# Designing a minibinder for an EthD domain-containing protein

A phenylalanine on a β-strand marks this site on a bacterial EthD domain-containing protein. Beside it lie a leucine and helices bearing methionines, arginines and a glutamate. The binder is an 80-residue miniprotein. All structures and outcomes here are computational predictions, with no experimental check.

Target sequence: MHKLMVFIRRPADPAEFEERWSHEFVPRAERMPGVRRVTLTRVTGGLPGSLDLHLVHEFYFDDADTLRAAMESPEGRQAGQALMAFASAEVTLTFAEHLEMDLDNTPGAG

Starting binder sequence: SKKLLSKESLQKLETQFVMFITGAIPPNKFKAAIKAEVKSPEQKQQLYDYLKERVEKSKGLTDEEKEEAIAALAETLGLN

A model of the two together, with the target as the first chain:
């Protein structure tokens, strides 16, 4: 699987930021073609000197080509334009390969 | 070095290019990514040819959007 990772540093007014985020970005981003799964991580703390992250929002796709097509879609372009309009200083985007392993079925039983 | 860009470098630059043409990063960030990876005129021409072909094969862009993306690429690389 591949994913778009949206790293959001702590904005000056988190409540105001999240209102614009949820109304201007999320509806467009969630409608991108080929999105299989969406996760939102709220950062609750960290050590001094760590990344000052507020949110990590992730959008999952079958492969890199599907992720690319989603970004190029009207919905993806509109979501990107929204980021640049209100969040360009707070947001960093990355593309990543996502690997998962389910460990719930491995405890001592073999 | 006169060596061509690796497949890994081309994929990294394609990621930044997709973000650039979709409005998710500004032009200077794409230019900075190019400067970090591209060290020679041969690598620059290789990158242009590679990204142009990837745009032409895109199923998500219209023909007009492909023309605009290729023009923006050429301008960013200083090839127009």

Each design is made from, and compared with, the baseline, meaning the best binder so far. Substitutions are always in the binder.

## Design 1: P26A + R54Y + E65L

Binder loop residue P26 rests against target M84, while R54 (helix 3) and E65 (helix 4) form salt bridges with target D65 and R77. What does replacing all three do?

Result: The design is a far poorer predicted binder, with no reliable placement on the target. Losing two salt bridges may contribute, but no single substitution can be blamed.

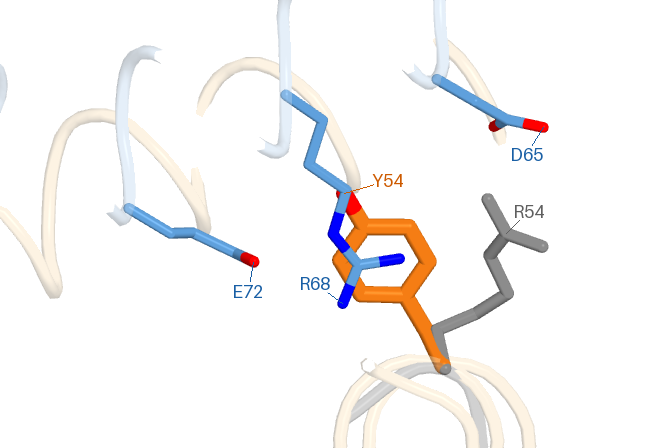
R54Y, overlaid on the baseline pose near target D65, R68 and E72, with the old side chain gray, the new one orange and target residues blue. These views use one predicted model apiece and draw its polar contacts as dashes; the discussion ignores those that don't recur across predictions.

## Design 2: E14R

On binder helix 1, E14 makes a salt bridge with target R68. What happens when its charge is reversed?

Result: The predicted effect is strongly negative, and the binder finds no convincing position. An attraction to R68 probably becomes a repulsion.

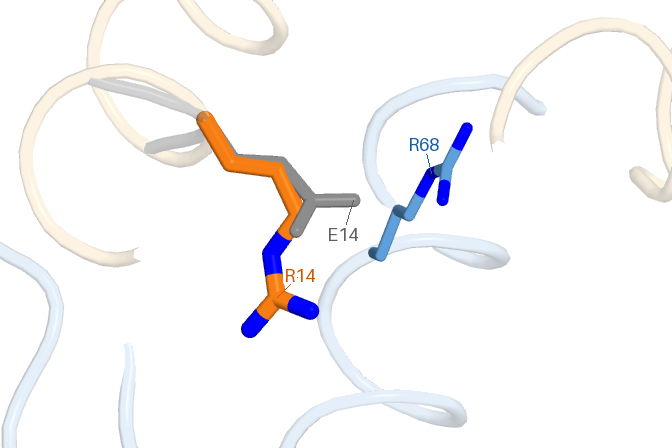
E14R near target R68, overlaid on the baseline pose.

## Design 3: E14I

Can a hydrophobic isoleucine stand in for the same glutamate, the partner of target R68?

Result: This too is a much poorer predicted binder whose placement is uncertain. Isoleucine brings no repelling charge, so losing the salt bridge seems to be damaging in itself.

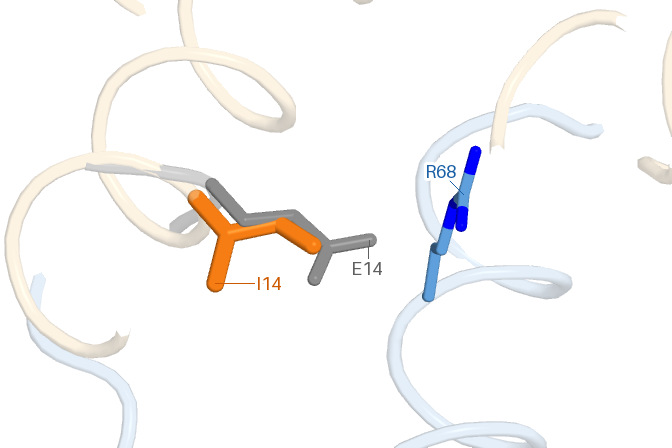
E14I beside target R68, laid onto the baseline pose.

## Design 4: S58N

S58, in a binder loop, hydrogen-bonds to target E72. How does asparagine, another hydrogen-bond donor, compare?

Result: The predicted effect is strongly negative, leaving no dependable model of the complex. The larger amide may not fit where serine's short hydroxyl reaches E72.

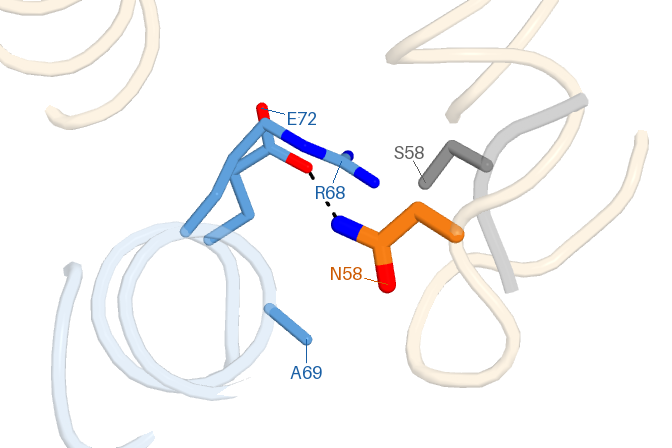
S58N with target R68, A69 and E72.

## Design 5: M19T

M19 on binder helix 1 lies against the target strand at L93, T94 and F95. What does a threonine do here?

Result: It makes a far poorer predicted binder, and the docking becomes unreliable. Short and partly polar, threonine probably cannot cover this hydrophobic surface.

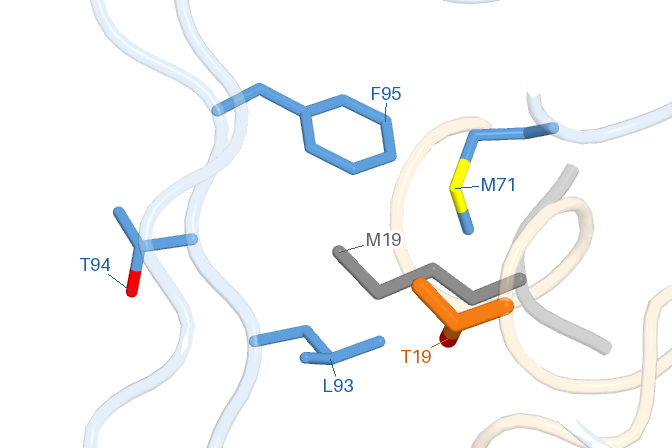
M19T with target M71, L93, T94 and F95.

## Design 6: A24I

A24, in the loop after binder helix 1, only grazes target M71, G80, M84 and L93. How does a bulkier side chain fare?

Result: The design is a better predicted binder, and A24I enters the baseline. I24 still touches target M71, M84 and L93 only lightly. Elsewhere, binder I21 gains contact with target E72, while binder T22 loses target M71. Isoleucine may suit these nonpolar surroundings, though the contacts do not clearly explain the gain.

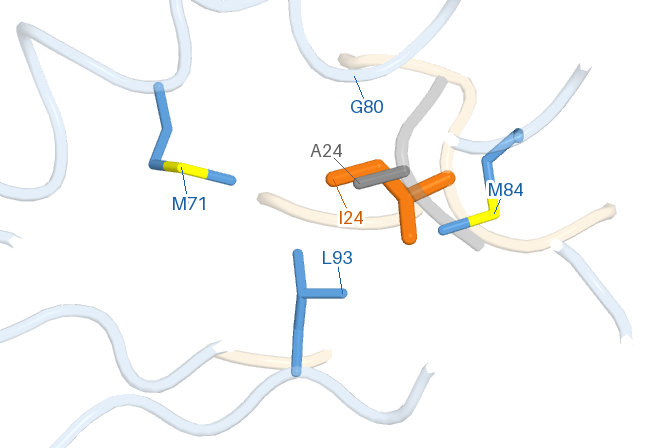
A24I among target M71, G80, M84 and L93.

## Design 7: R54Y

Binder R54 pairs with target D65 but also lies against target R68, a like charge. What is the effect of tyrosine as a lone substitution?

Result: The predicted effect is negative. Y54 sits against target R68 and E72 and hydrogen-bonds to E72, but the D65 salt bridge is gone. The new contacts apparently do not make up for what arginine supplies.

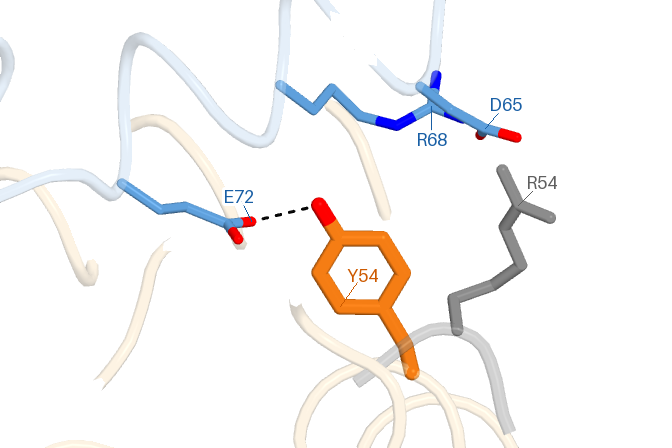
R54Y with target D65, R68 and E72.

## Design 8: T15V

T15 on binder helix 1 leans on target F95. What follows from exchanging its hydroxyl for a methyl group?

Result: Valine gives a poorer predicted binder. It still contacts F95, but binder I21 loses its contact with target E72. Since the two side chains are similar in size, the hydroxyl may matter, although no partner for it is evident.

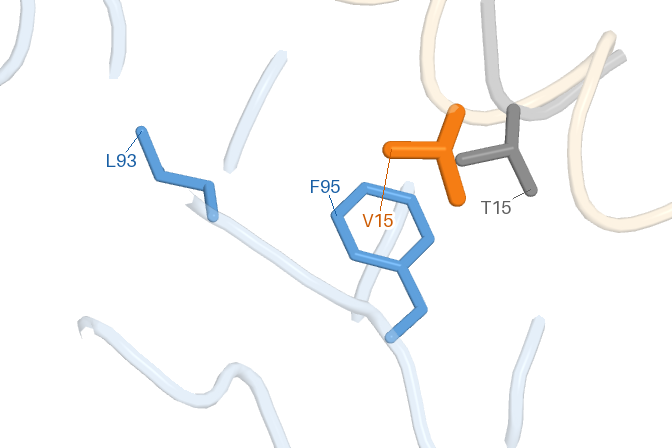
T15V beside target L93 and F95.

## Design 9: T15I

What if the same threonine, against target F95, becomes the larger isoleucine?

Result: The predicted effect is strongly negative, and no trustworthy arrangement emerges. Isoleucine lacks the hydroxyl, as valine does, and its extra bulk may also crowd F95.

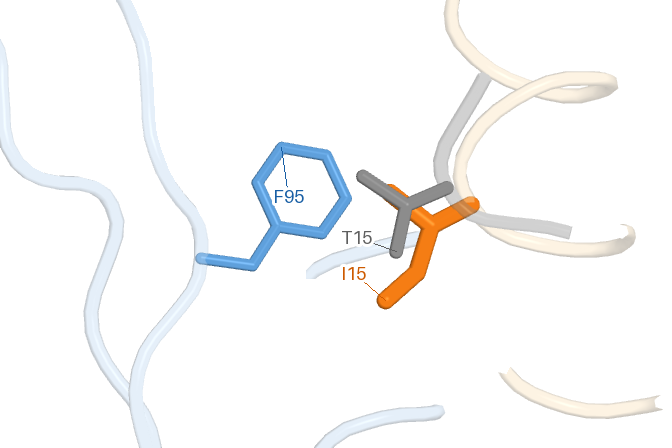
T15I next to target F95.

## Design 10: S58Y

Binder S58 offers a hydroxyl to target E72. Can tyrosine, which also carries one, take over?

Result: The design is a far poorer predicted binder and cannot be placed with confidence. Tyrosine holds its hydroxyl much farther from the backbone. Together with S58N, this suggests that the position needs a small side chain.

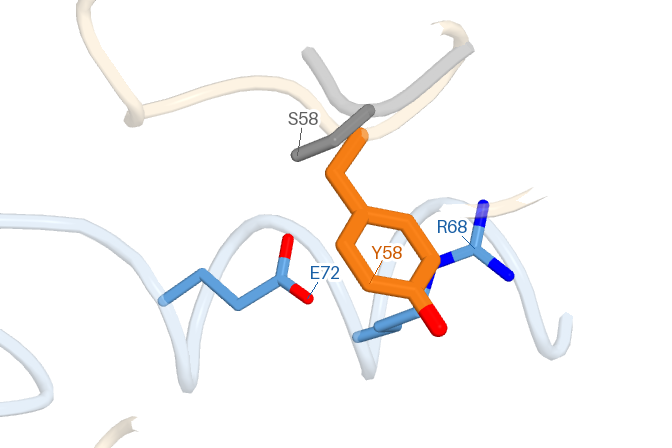
S58Y near target R68 and E72, overlaid on the baseline pose.

## Design 11: M19F

In the current baseline, binder M19 contacts target L93 and F95. How does an aromatic ring compare?

Result: The predicted effect is positive, and M19F is carried forward. F19 touches the same two residues. Its broad, rigid ring plausibly covers them better than flexible methionine does, consistent with the poor showing of the smaller threonine.

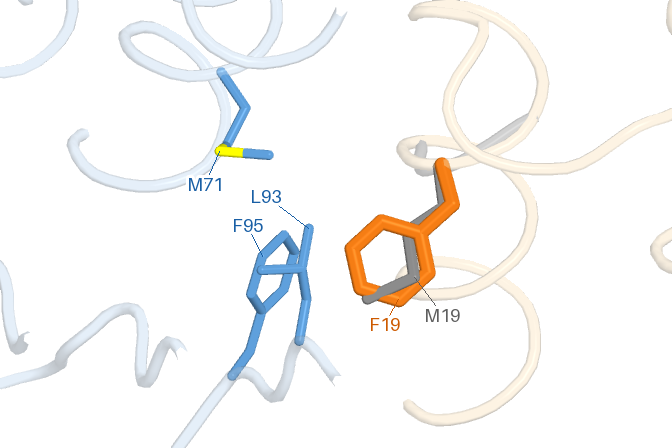
M19F with target M71, L93 and F95.

## Design 12: R54K

Binder R54 now has a salt bridge with target D65 and a backbone-involving hydrogen bond with target R68, whose positive charge is close by. What changes with lysine?

Result: The predicted effect is neutral, so the baseline stays. K54 keeps the D65 salt bridge and loses both the hydrogen bond and the like-charge encounter with R68. Those two changes may roughly cancel.

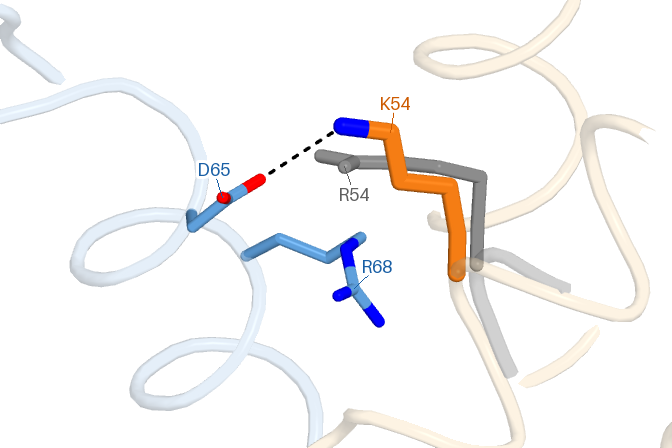
R54K with target D65 and R68.

## Design 13: I25L + N28E + R54K

Neither I25, in a binder loop, nor N28, on helix 2, has a lasting contact with the target. What happens when both change along with R54, the partner of target D65?

Result: This is a better predicted binder, and all three substitutions are kept. L25 and E28 still make no consistent contact, while K54 pairs with D65 and lies near target R68. Binder V18 and F19 gain contact with target M71, and binder I24 with target G80. Because R54K alone is neutral, the other two may help indirectly by adjusting the fit, but their roles cannot be separated.

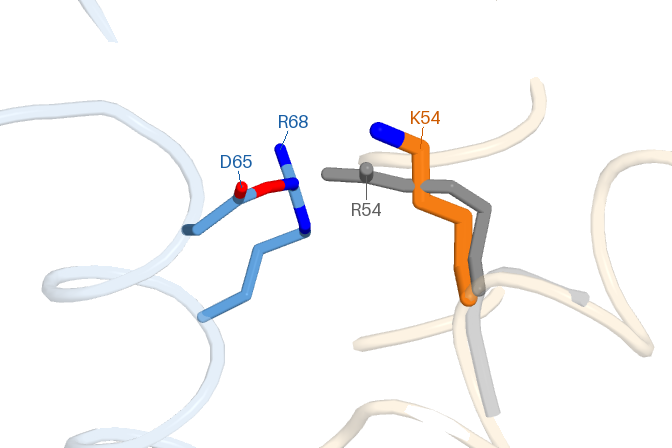
R54K, one of this design's substitutions, with target D65 and R68.

## Design 14: E14D + V18I + Q43E

Binder E14 pairs with target R68 but sits near the like-charged target D65. V18, a turn along helix 1, touches target R68, M71 and F95, while Q43 on helix 3 has no regular target partner. How do the three substitutions fare together?

Result: The predicted effect is positive, and the trio joins the baseline. D14 keeps the R68 salt bridge without the close approach to D65. I18 contacts R68 and F95, and E43 stays out of the interface. Binder K54 no longer pairs with D65 or approaches the charge of R68. Less repulsion or fuller packing could explain the gain, but neither is tested alone.

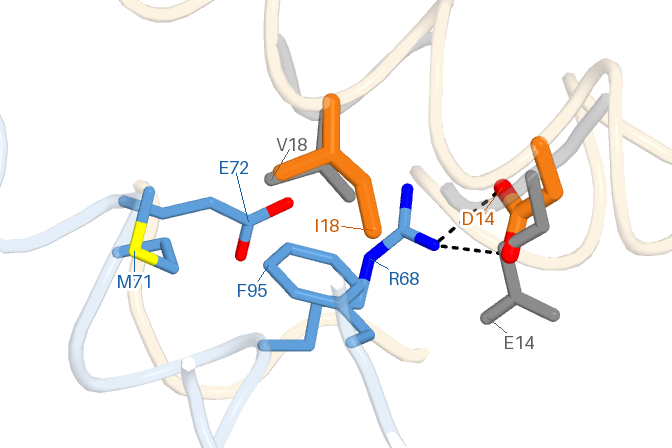
V18I and E14D with target R68, M71, E72 and F95.

## Design 15: F19M

Binder F19 now rests on target M71, L93 and F95. Does it matter if methionine returns in this altered setting?

Result: The reversal yields a poorer predicted binder. M19 keeps L93 and F95 but loses M71, supporting the idea that the ring covers more of the hydrophobic patch.

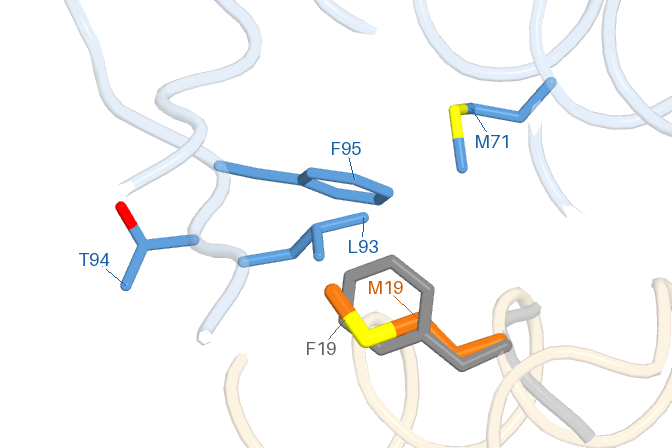
F19M with target M71, L93, T94 and F95.

## Design 16: I18V + K54R + L61K

Binder I18 contacts target R68 and F95, K54 just brushes R68, and loop residue L61 lies against target E72. What comes of two reversions plus a lysine at 61?

Result: The predicted effect is strongly negative. V18 touches target R68, M71 and F95, R54 regains the D65 salt bridge while nearing the charge of R68, and K61 contacts E72 without forming a salt bridge. L61K is a suspect, being the only residue new to its position, but the contacts do not explain the drop or single out a cause.

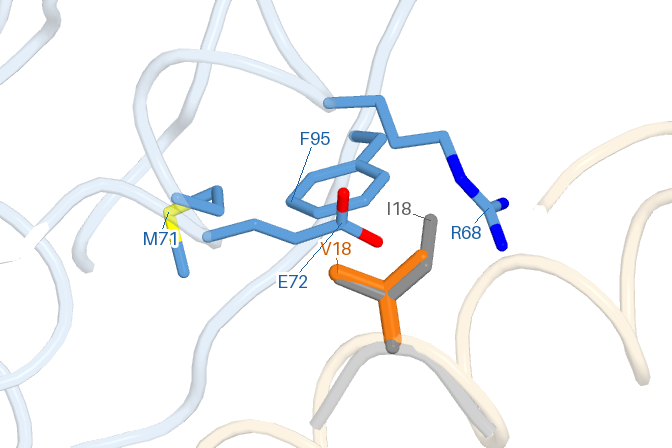
I18V with target R68, M71, E72 and F95.

## Design 17: I21Y

I21 on binder helix 1 makes only glancing contact with target E72. What does tyrosine do there?

Result: It gives a better predicted binder, and I21Y is adopted. Y21 lies against E72 and hydrogen-bonds to both target R68 and E72, and the backbone of binder G60 gains a hydrogen bond to E72. A ring tipped with a hydroxyl seems well suited to reaching these two charged side chains.

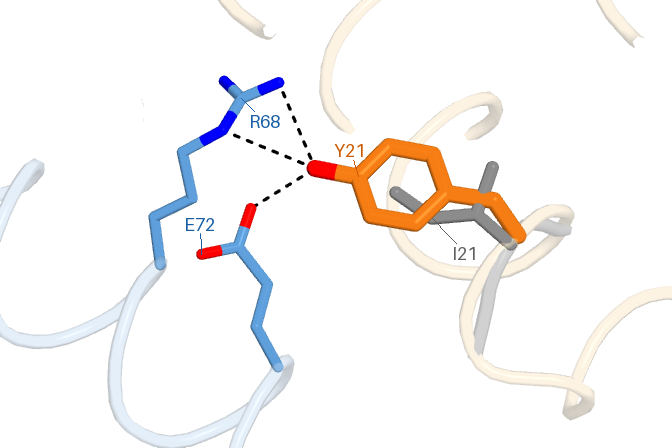
I21Y with target R68 and E72.

## Design 18: F19K + G60I + L61H

Binder F19 covers target M71, L93 and F95. In the binder loop, G60 hydrogen-bonds through its backbone to target E72, which L61 also touches. What happens when all three change?

Result: The design is a far poorer predicted binder, with no credible docked position. Lysine puts a charge on a hydrophobic patch, and replacing glycine may strain the loop, but their separate effects, and that of histidine, are unknown.

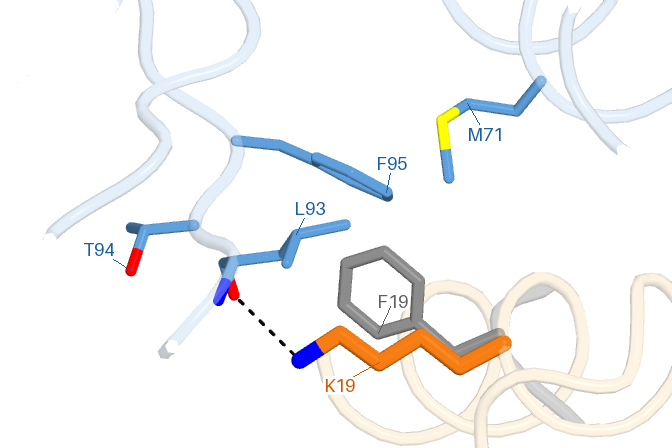
F19K with target M71, L93, T94 and F95.

## The best design

Design 17 is the best overall, a far better predicted binder than the starting sequence, with a confidently modelled interface. It carries E14D + V18I + M19F + I21Y + A24I + I25L + N28E + Q43E + R54K.

Final binder sequence: SKKLLSKESLQKLDTQFIFFYTGILPPEKFKAAIKAEVKSPEEKQQLYDYLKEKVEKSKGLTDEEKEEAIAALAETLGLN

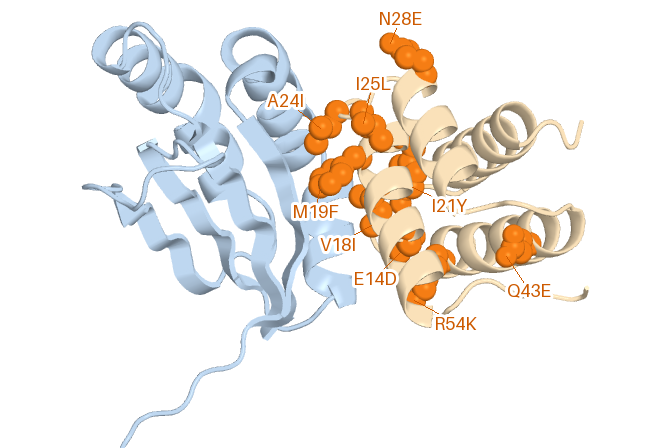
The whole final complex, with the target pale blue, the binder pale orange and side chains that differ from the start shown as orange spheres.

## What this target wants from a binder

The predictions favor hydrophobic cover for target M71, L93 and F95, supplied by binder helix 1. Phenylalanine at binder position 19 does better than methionine, which does far better than threonine. Binder I18 shares this patch, though its benefit is never isolated, and I24 extends the cover to target G80 and M84. At binder position 15, threonine is preferred to valine and especially to isoleucine, even beside target F95.

Around that patch, the predictions favor well-placed polar partners. Target R68 calls for an acidic residue at binder position 14, and target R68 and E72 both hydrogen-bond to a tyrosine at 21. Target E72 also meets binder S58, the G60 backbone and L61, while target R77 meets binder T22 and E65. At binder position 54, arginine and lysine are comparable and tyrosine is poorer, although the best design has no salt bridge there.

The substitutions to avoid, on these predictions, are a positive or hydrophobic residue at binder position 14, a short polar one at 19, hydrophobic replacements at 15 and larger side chains at 58. Changes at binder positions 26, 60, 61 and 65 appear only in combinations that fare badly, so they call for caution without being individually ruled out.